# A helical minibinder against a Chryseobacterium carboxypeptidase regulatory-like domain

A small patch of nonpolar side chains, bordered by charges of both signs, poses a problem for a binder: it has to cover the patch while leaving the polar groups around it with partners or with water. The site considered here is of this kind, formed by strands and loops of a carboxypeptidase regulatory-like domain-containing protein from Chryseobacterium. All structures and binding outcomes here are computer predictions, not measurements.

Target sequence: MSKTIFFSAVILMATSCTGRIKIPDISGTVYEAKTLKPIENADIYIDEDSKAKTDAQGRFLIKKKMYSEKISVGGEAPPVIYKMTISKKEYKDTIIHYKNLFGGGNKNLTVKYDTIILKKK

Starting minibinder, 89 residues: MELEIALAIAYLATRRLIRRLKRALEEGAEEEEVREMEAEGRRLRAIAMSLINYIRRNGASEEYRENLREIIGFVKEIMRLLREVRAQQ

On the target, Tyr31 and Ile117 lie in strands, while Ala33, Lys34, Leu36, Asp114, Thr115 and Lys119 lie in loops. The starting design, which is the first running best, meets this surface with helix 1 and the loop before it.

## Helix 1 and its leading loop

Trial 1 combines Leu12→Asp in helix 1 with Glu63→Lys in helix 3. Binder Leu12 rests on target Tyr31, Leu36 and Thr115, while Glu63 has no lasting partner on the target. In a word, the prediction is worse, and by a wide margin. The variant cannot be placed on the target with confidence. A carboxylate pressed against a largely nonpolar surface is the likely cause, although the two mutations are not tested separately.

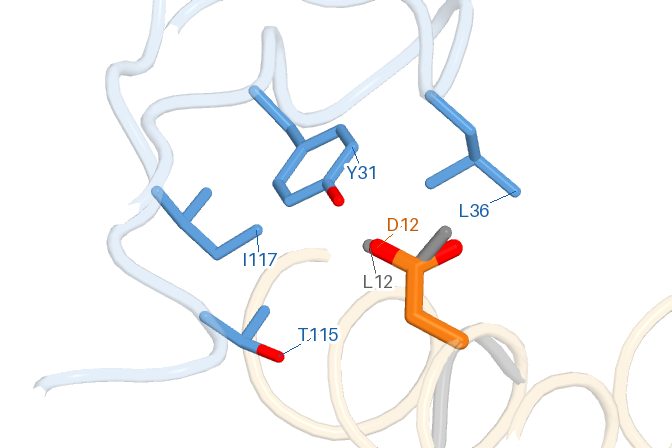
Leu12→Asp, laid onto the earlier design's pose, with the old side chain in gray, the new one in orange and target Tyr31, Leu36, Thr115 and Ile117 in blue. Only one of the repeated predictions is pictured each time, with dashes for its possible hydrogen bonds; the text goes by what most predictions agree on, which may be fewer bonds.

Trial 2 makes Glu2→Asp in the leading loop, where the glutamate lies against target Lys119 and forms a salt bridge with it. The predicted binding call is a gain, and the mutation is carried forward. Asp2 keeps the salt bridge and binder Ile5 now also touches Lys119, though binder Arg16 loses its hydrogen bond to the backbone of target Asp114. The shorter acid may hold the lysine closer to the helix.

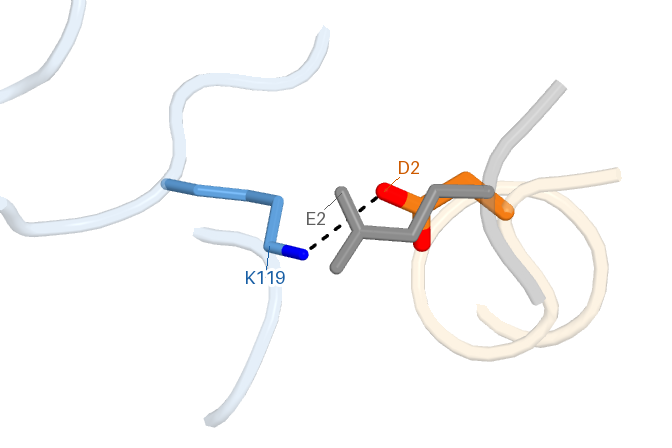
Glu2→Asp beside target Lys119.

Trial 3 makes Ala13→Lys at a helix 1 position with no consistent target contact. Modelled engagement of the target intensifies, and this variant becomes the running best. Lys13 forms a salt bridge with target Asp114. Binder Arg16 forms one too and recovers its backbone hydrogen bond, which suggests that added positive charge suits this acidic edge.

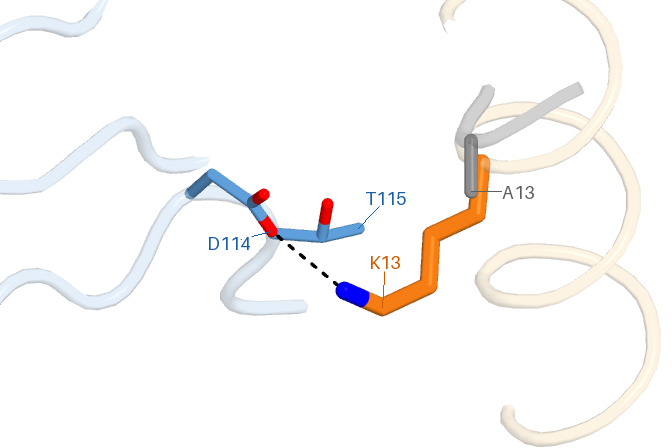
Ala13→Lys with target Asp114 and Thr115.

## The nonpolar face of helix 1

Trial 4 makes Leu12→Ile, replacing the side chain that covers target Tyr31, Leu36 and Thr115. By prediction, the variant probably binds about as strongly as the running best, so leucine stays. Isoleucine reaches the same residues, and a hydrocarbon of equal size seems to serve despite its different branching.

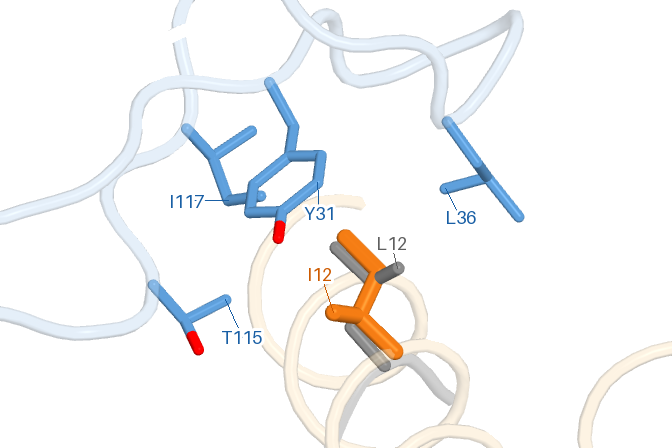
Leu12→Ile among target Tyr31, Leu36, Thr115 and Ile117.

Trial 5 makes Ala8→Val where the alanine methyl sits against target Ile117. Computed against the running best, the outcome is strongly negative for binding. No reliable bound arrangement emerges. The helix probably passes so close to the target here that the extra methyl groups of valine are hard to accommodate.

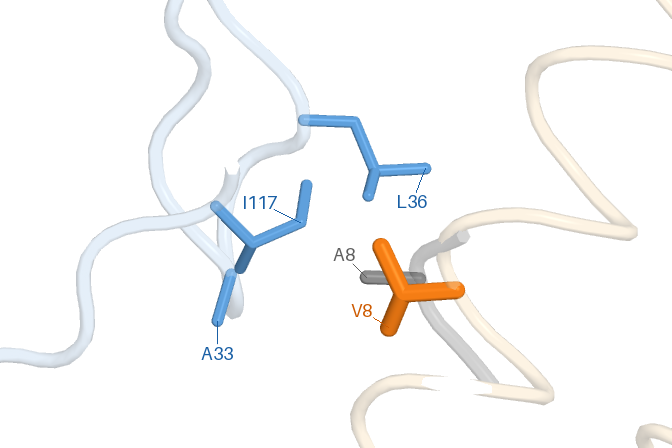
Ala8→Val with target Ala33, Leu36 and Ile117.

Trial 6 makes Ile5→Met at a position touching target Ile117 and Lys119. The variant is expected to lose a great deal of affinity and is set aside. Methionine touches the same residues, so the contacts do not explain the loss. One possibility is that its flexible chain fits less snugly than the compact, branched isoleucine.

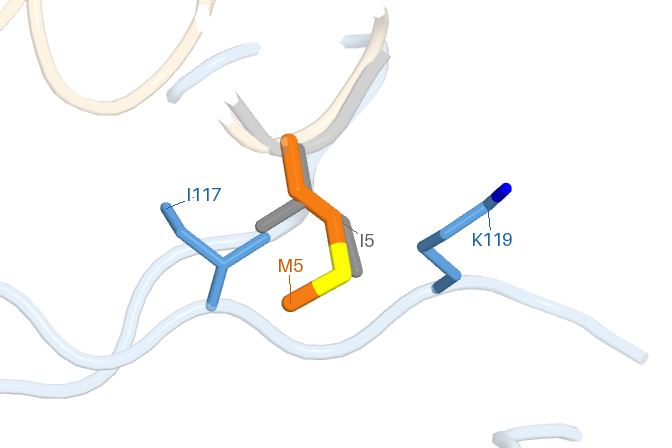
Ile5→Met next to target Ile117 and Lys119.

## Helix 3 and the middle of helix 1

Trial 7 pairs Ile9→Glu in helix 1 with Asn67→Arg in helix 3. Binder Ile9 lies on target Thr115 and Ile117, and Asn67 has no regular contact with the target. The one-word summary of the prediction is better, and both mutations join the running best. Glu9 touches only Thr115, while Arg67 hydrogen-bonds to the backbone of target Ala33 and Lys34 and leans on target Leu36. Binder Lys13 loses its salt bridge to target Asp114. The benefit could come from helix 3 reaching the target loop, from a polar residue at position 9, or from both.

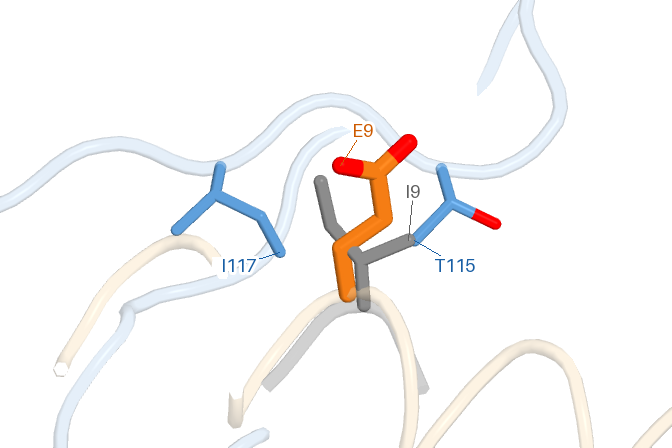
Ile9→Glu with target Thr115 and Ile117.

Trial 8 makes Leu12→Phe, again over target Tyr31, Leu36 and Thr115. The computed binding call is a loss, and leucine is retained. The ring keeps those contacts and adds target Ile117, but other binder residues give way: Lys13 leaves target Thr115, Arg16 loses a hydrogen bond to target Tyr31, and Arg67 loses one to the backbone of target Lys34. The larger side chain probably nudges the binder out of position.

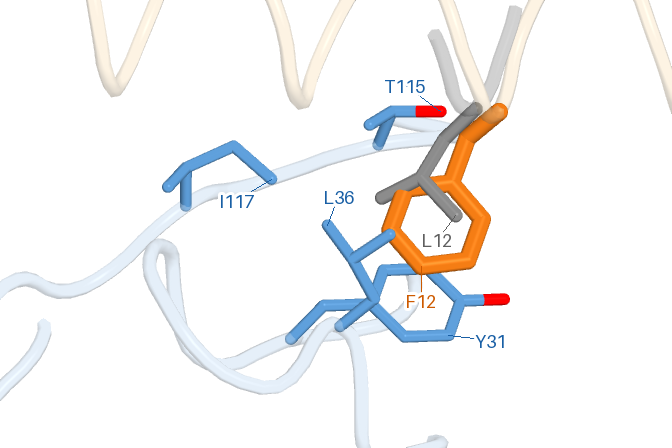
Leu12→Phe among target Tyr31, Leu36, Thr115 and Ile117.

Trial 9 makes Met79→Tyr in helix 3, where methionine has no stable contact with the target. Predicted engagement persists essentially unchanged, and the mutation is not adopted. Tyrosine finds no partner on the target either, which likely explains the indifference.

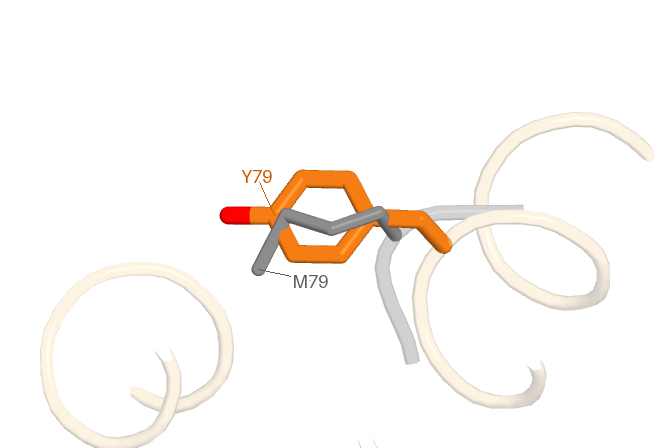
Met79→Tyr, with no target residue close enough to draw.

Trial 10 makes Lys76→Glu, reversing the charge of another helix 3 residue that lacks a target partner. The modelled variant probably binds about as strongly, and Lys76 stays. Glutamate also remains clear of the target, so the charge here appears to matter little to the interface.

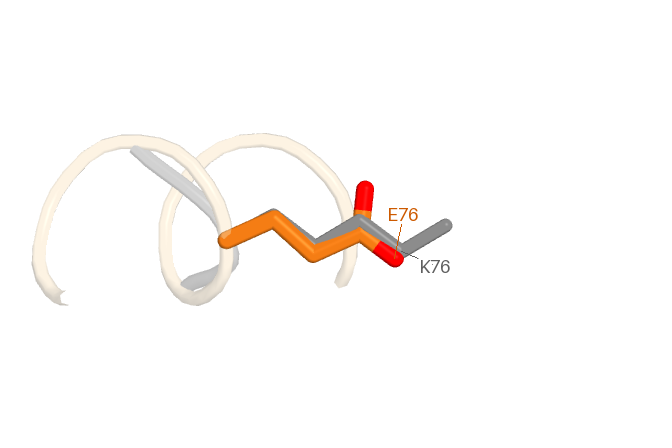
Lys76→Glu, with no target residue near enough to appear.

## Around target Ile117 and the Ala33 loop

Trial 11 combines Ile5→Phe with Glu9→Val. Binder Ile5 touches target Ile117 and Lys119, and Glu9 touches target Thr115. Compared with the running best, the computed outcome is sharply negative for binding. Phe5 keeps only Ile117, and Val9 merely grazes Thr115 and Ile117. Binder Glu4 no longer lies against Lys119 and Arg67 loses its hydrogen bond to target Ala33, although binder Lys13 regains its salt bridge to target Asp114. A poorly fitting ring at position 5 would agree with the methionine result, but valine may share the responsibility.

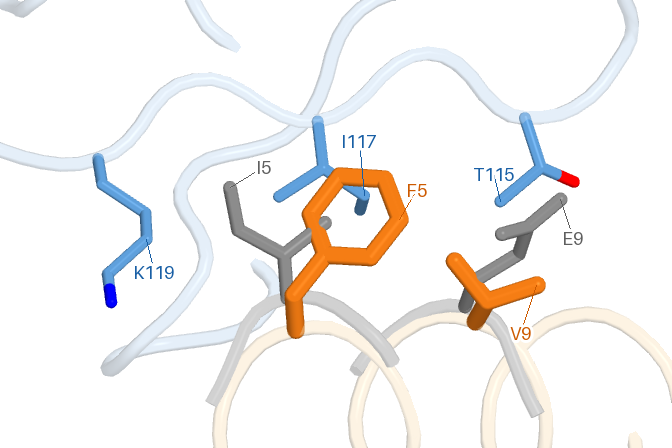
Ile5→Phe and Glu9→Val with target Thr115, Ile117 and Lys119.

Trial 12 makes Arg67→Lys, replacing the residue that bonds to the backbone of target Ala33 and Lys34 and rests on target Leu36. The variant is expected to keep roughly the affinity of the running best, which retains arginine. Lysine makes no such hydrogen bonds and only brushes Leu36. Those bonds therefore seem dispensable, a reason for caution in crediting them with the gain in trial 7.

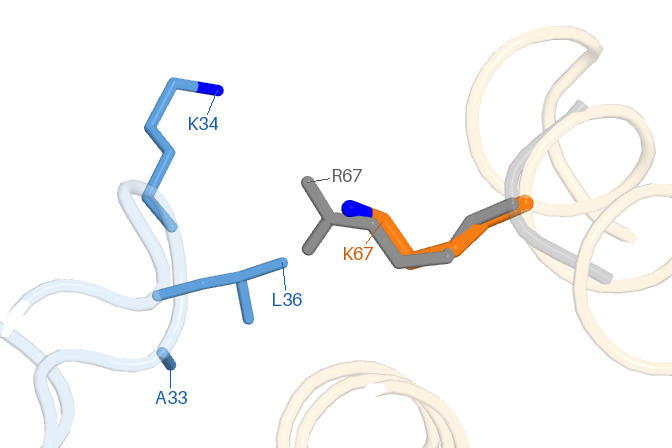
Arg67→Lys beside target Ala33, Lys34 and Leu36.

Trial 13 makes Ala8→Tyr, where alanine now contacts both target Ala33 and Ile117. Summed up briefly, the prediction is far worse. The model finds no dependable way to seat the binder. As with valine, lack of space is the likely reason, since an aromatic ring needs far more room than a methyl group.

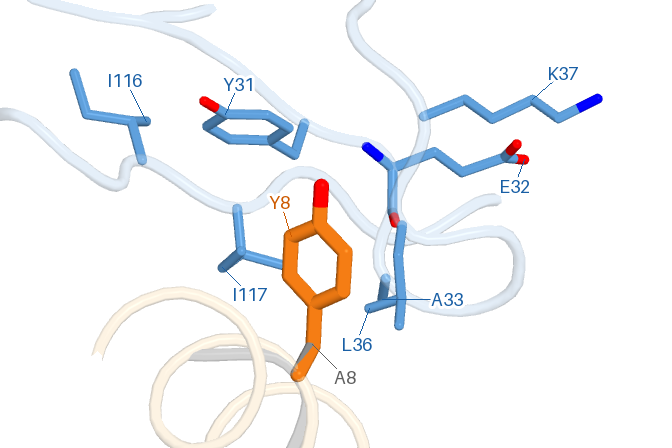
Ala8→Tyr, laid onto the earlier design's pose, with target residues including Tyr31, Ala33, Leu36 and Ile117.

Trial 14 combines Asp2→Gln with Ile5→Gln. Binder Asp2 pairs with the charge of target Lys119, while Ile5 lies against that lysine and target Ile117. The predicted binding call is a large loss. Gln2 has no lasting contact, and Gln5 hydrogen-bonds to the backbone of target Thr115. Binder Ala8 moves from target Ala33 and Ile117 to Leu36, and binder Glu4 moves from Ala33 to Ile117. Removing a charge pair and a nonpolar contact together seems to let the helix slip, though the share of each is unknown.

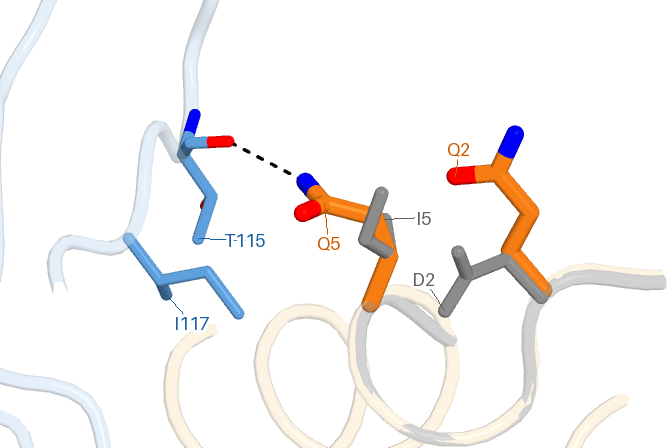
Ile5→Gln and Asp2→Gln, with the old binder laid onto the new pose, near target Thr115 and Ile117.

## Helix 1 between target Leu36 and Asp114

Trial 15 makes Leu12→Arg at the contact with target Tyr31, Leu36 and Thr115. Computed engagement wanes steeply, and the position of the binder on the target becomes uncertain. Arginine is both longer than leucine and charged. Taken with the other variants here, this suggests a space suited to a medium-sized hydrocarbon.

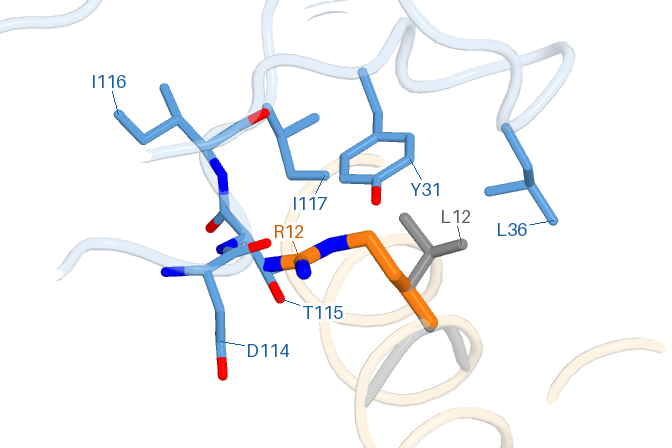
Leu12→Arg, laid onto the earlier design's pose, with target residues including Tyr31, Leu36, Asp114 and Thr115.

Trial 16 makes Glu9→Arg, reversing the charge that sits against target Thr115. In the prediction, the variant probably binds about as strongly, so Glu9 remains. Arg9 still touches Thr115 and adds a hydrogen bond to its backbone, and the salt bridge from binder Lys13 to target Asp114 returns. These additions bring no clear benefit. Position 9 may be exposed enough to water to accept either charge.

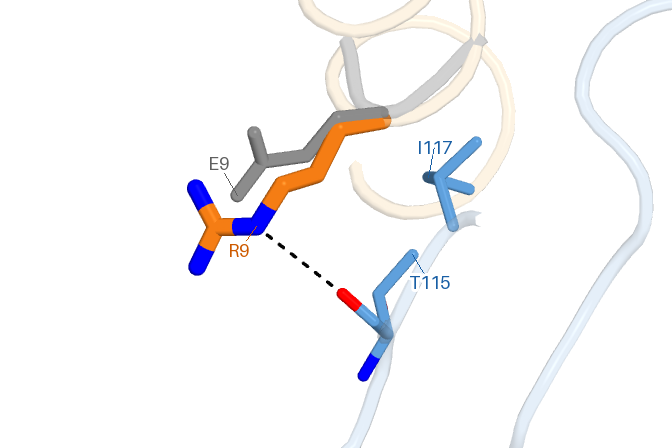
Glu9→Arg with target Thr115 and Ile117.

Trial 17 makes Ala8→Val again, now in a binder carrying Glu9 and Arg67, with the alanine against target Ala33 and Ile117. The computed outcome versus the running best is heavily negative for binding. This time the binder is placed, with valine touching target Ala33, Leu36 and Ile117. However, binder Leu12 loses Leu36, and Arg67 loses its hydrogen bonds to the target backbone. Valine probably acts as a wedge, making contact at the expense of other residues.

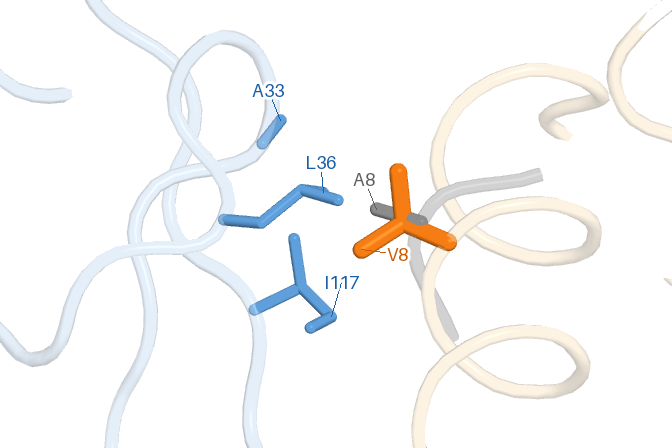
Ala8→Val amid target Ala33, Leu36 and Ile117.

Trial 18 makes Lys13→Arg, where the lysine lies against target Thr115. The variant is predicted to keep about the same affinity, and lysine is retained. Arg13 only skims Thr115, while binder Arg16 loses its hydrogen bond to target Tyr31 and its salt bridge to target Asp114. Positive charge in this area may matter more than any particular pairing.

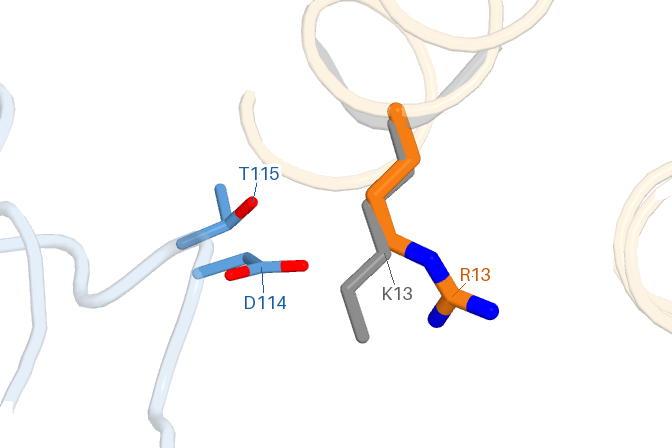
Lys13→Arg beside target Asp114 and Thr115.

## The whole interface

The best design overall is the variant from trial 7, carrying Glu2→Asp, Ile9→Glu, Ala13→Lys and Asn67→Arg. Its predicted binding is far better than that of the starting design, and its interface is modelled with confidence.

Final sequence: MDLEIALAEAYLKTRRLIRRLKRALEEGAEEEEVREMEAEGRRLRAIAMSLINYIRRNGASEEYRERLREIIGFVKEIMRLLREVRAQQ

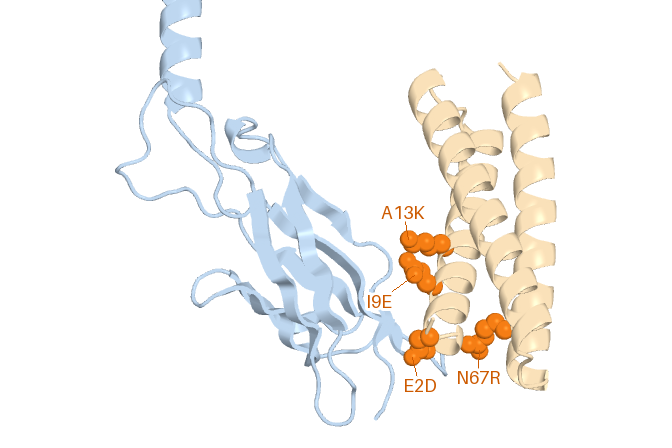
The whole final complex, with the target in pale blue, the binder in pale orange and the side chains that differ from the start as orange spheres.

The predictions favor a closely fitted nonpolar stripe along binder helix 1: isoleucine at position 5 against target Ile117 and Lys119, a small alanine at position 8 against target Ala33 and Ile117, and leucine or isoleucine at position 12 over target Tyr31, Leu36 and Thr115. Binder Tyr11 also covers Leu36, though it is never varied.

Around that stripe they favor complementary charge, with a short acid at position 2 for target Lys119 and lysine or arginine at position 13 near target Asp114. In the final model, binder Glu4 also pairs with target Lys34 and Lys119, binder Glu63 with target Lys34, and binder Arg16 with target Asp114, but none of these is tested alone. Glutamate or arginine serves at position 9, and arginine or lysine at position 67. The mutations at positions 76 and 79, away from the interface, make little difference.

The changes to avoid, according to the predictions, are added bulk at position 8, a charge or an aromatic ring at position 12, and replacement of Ile5, even by a residue as similar in size as methionine.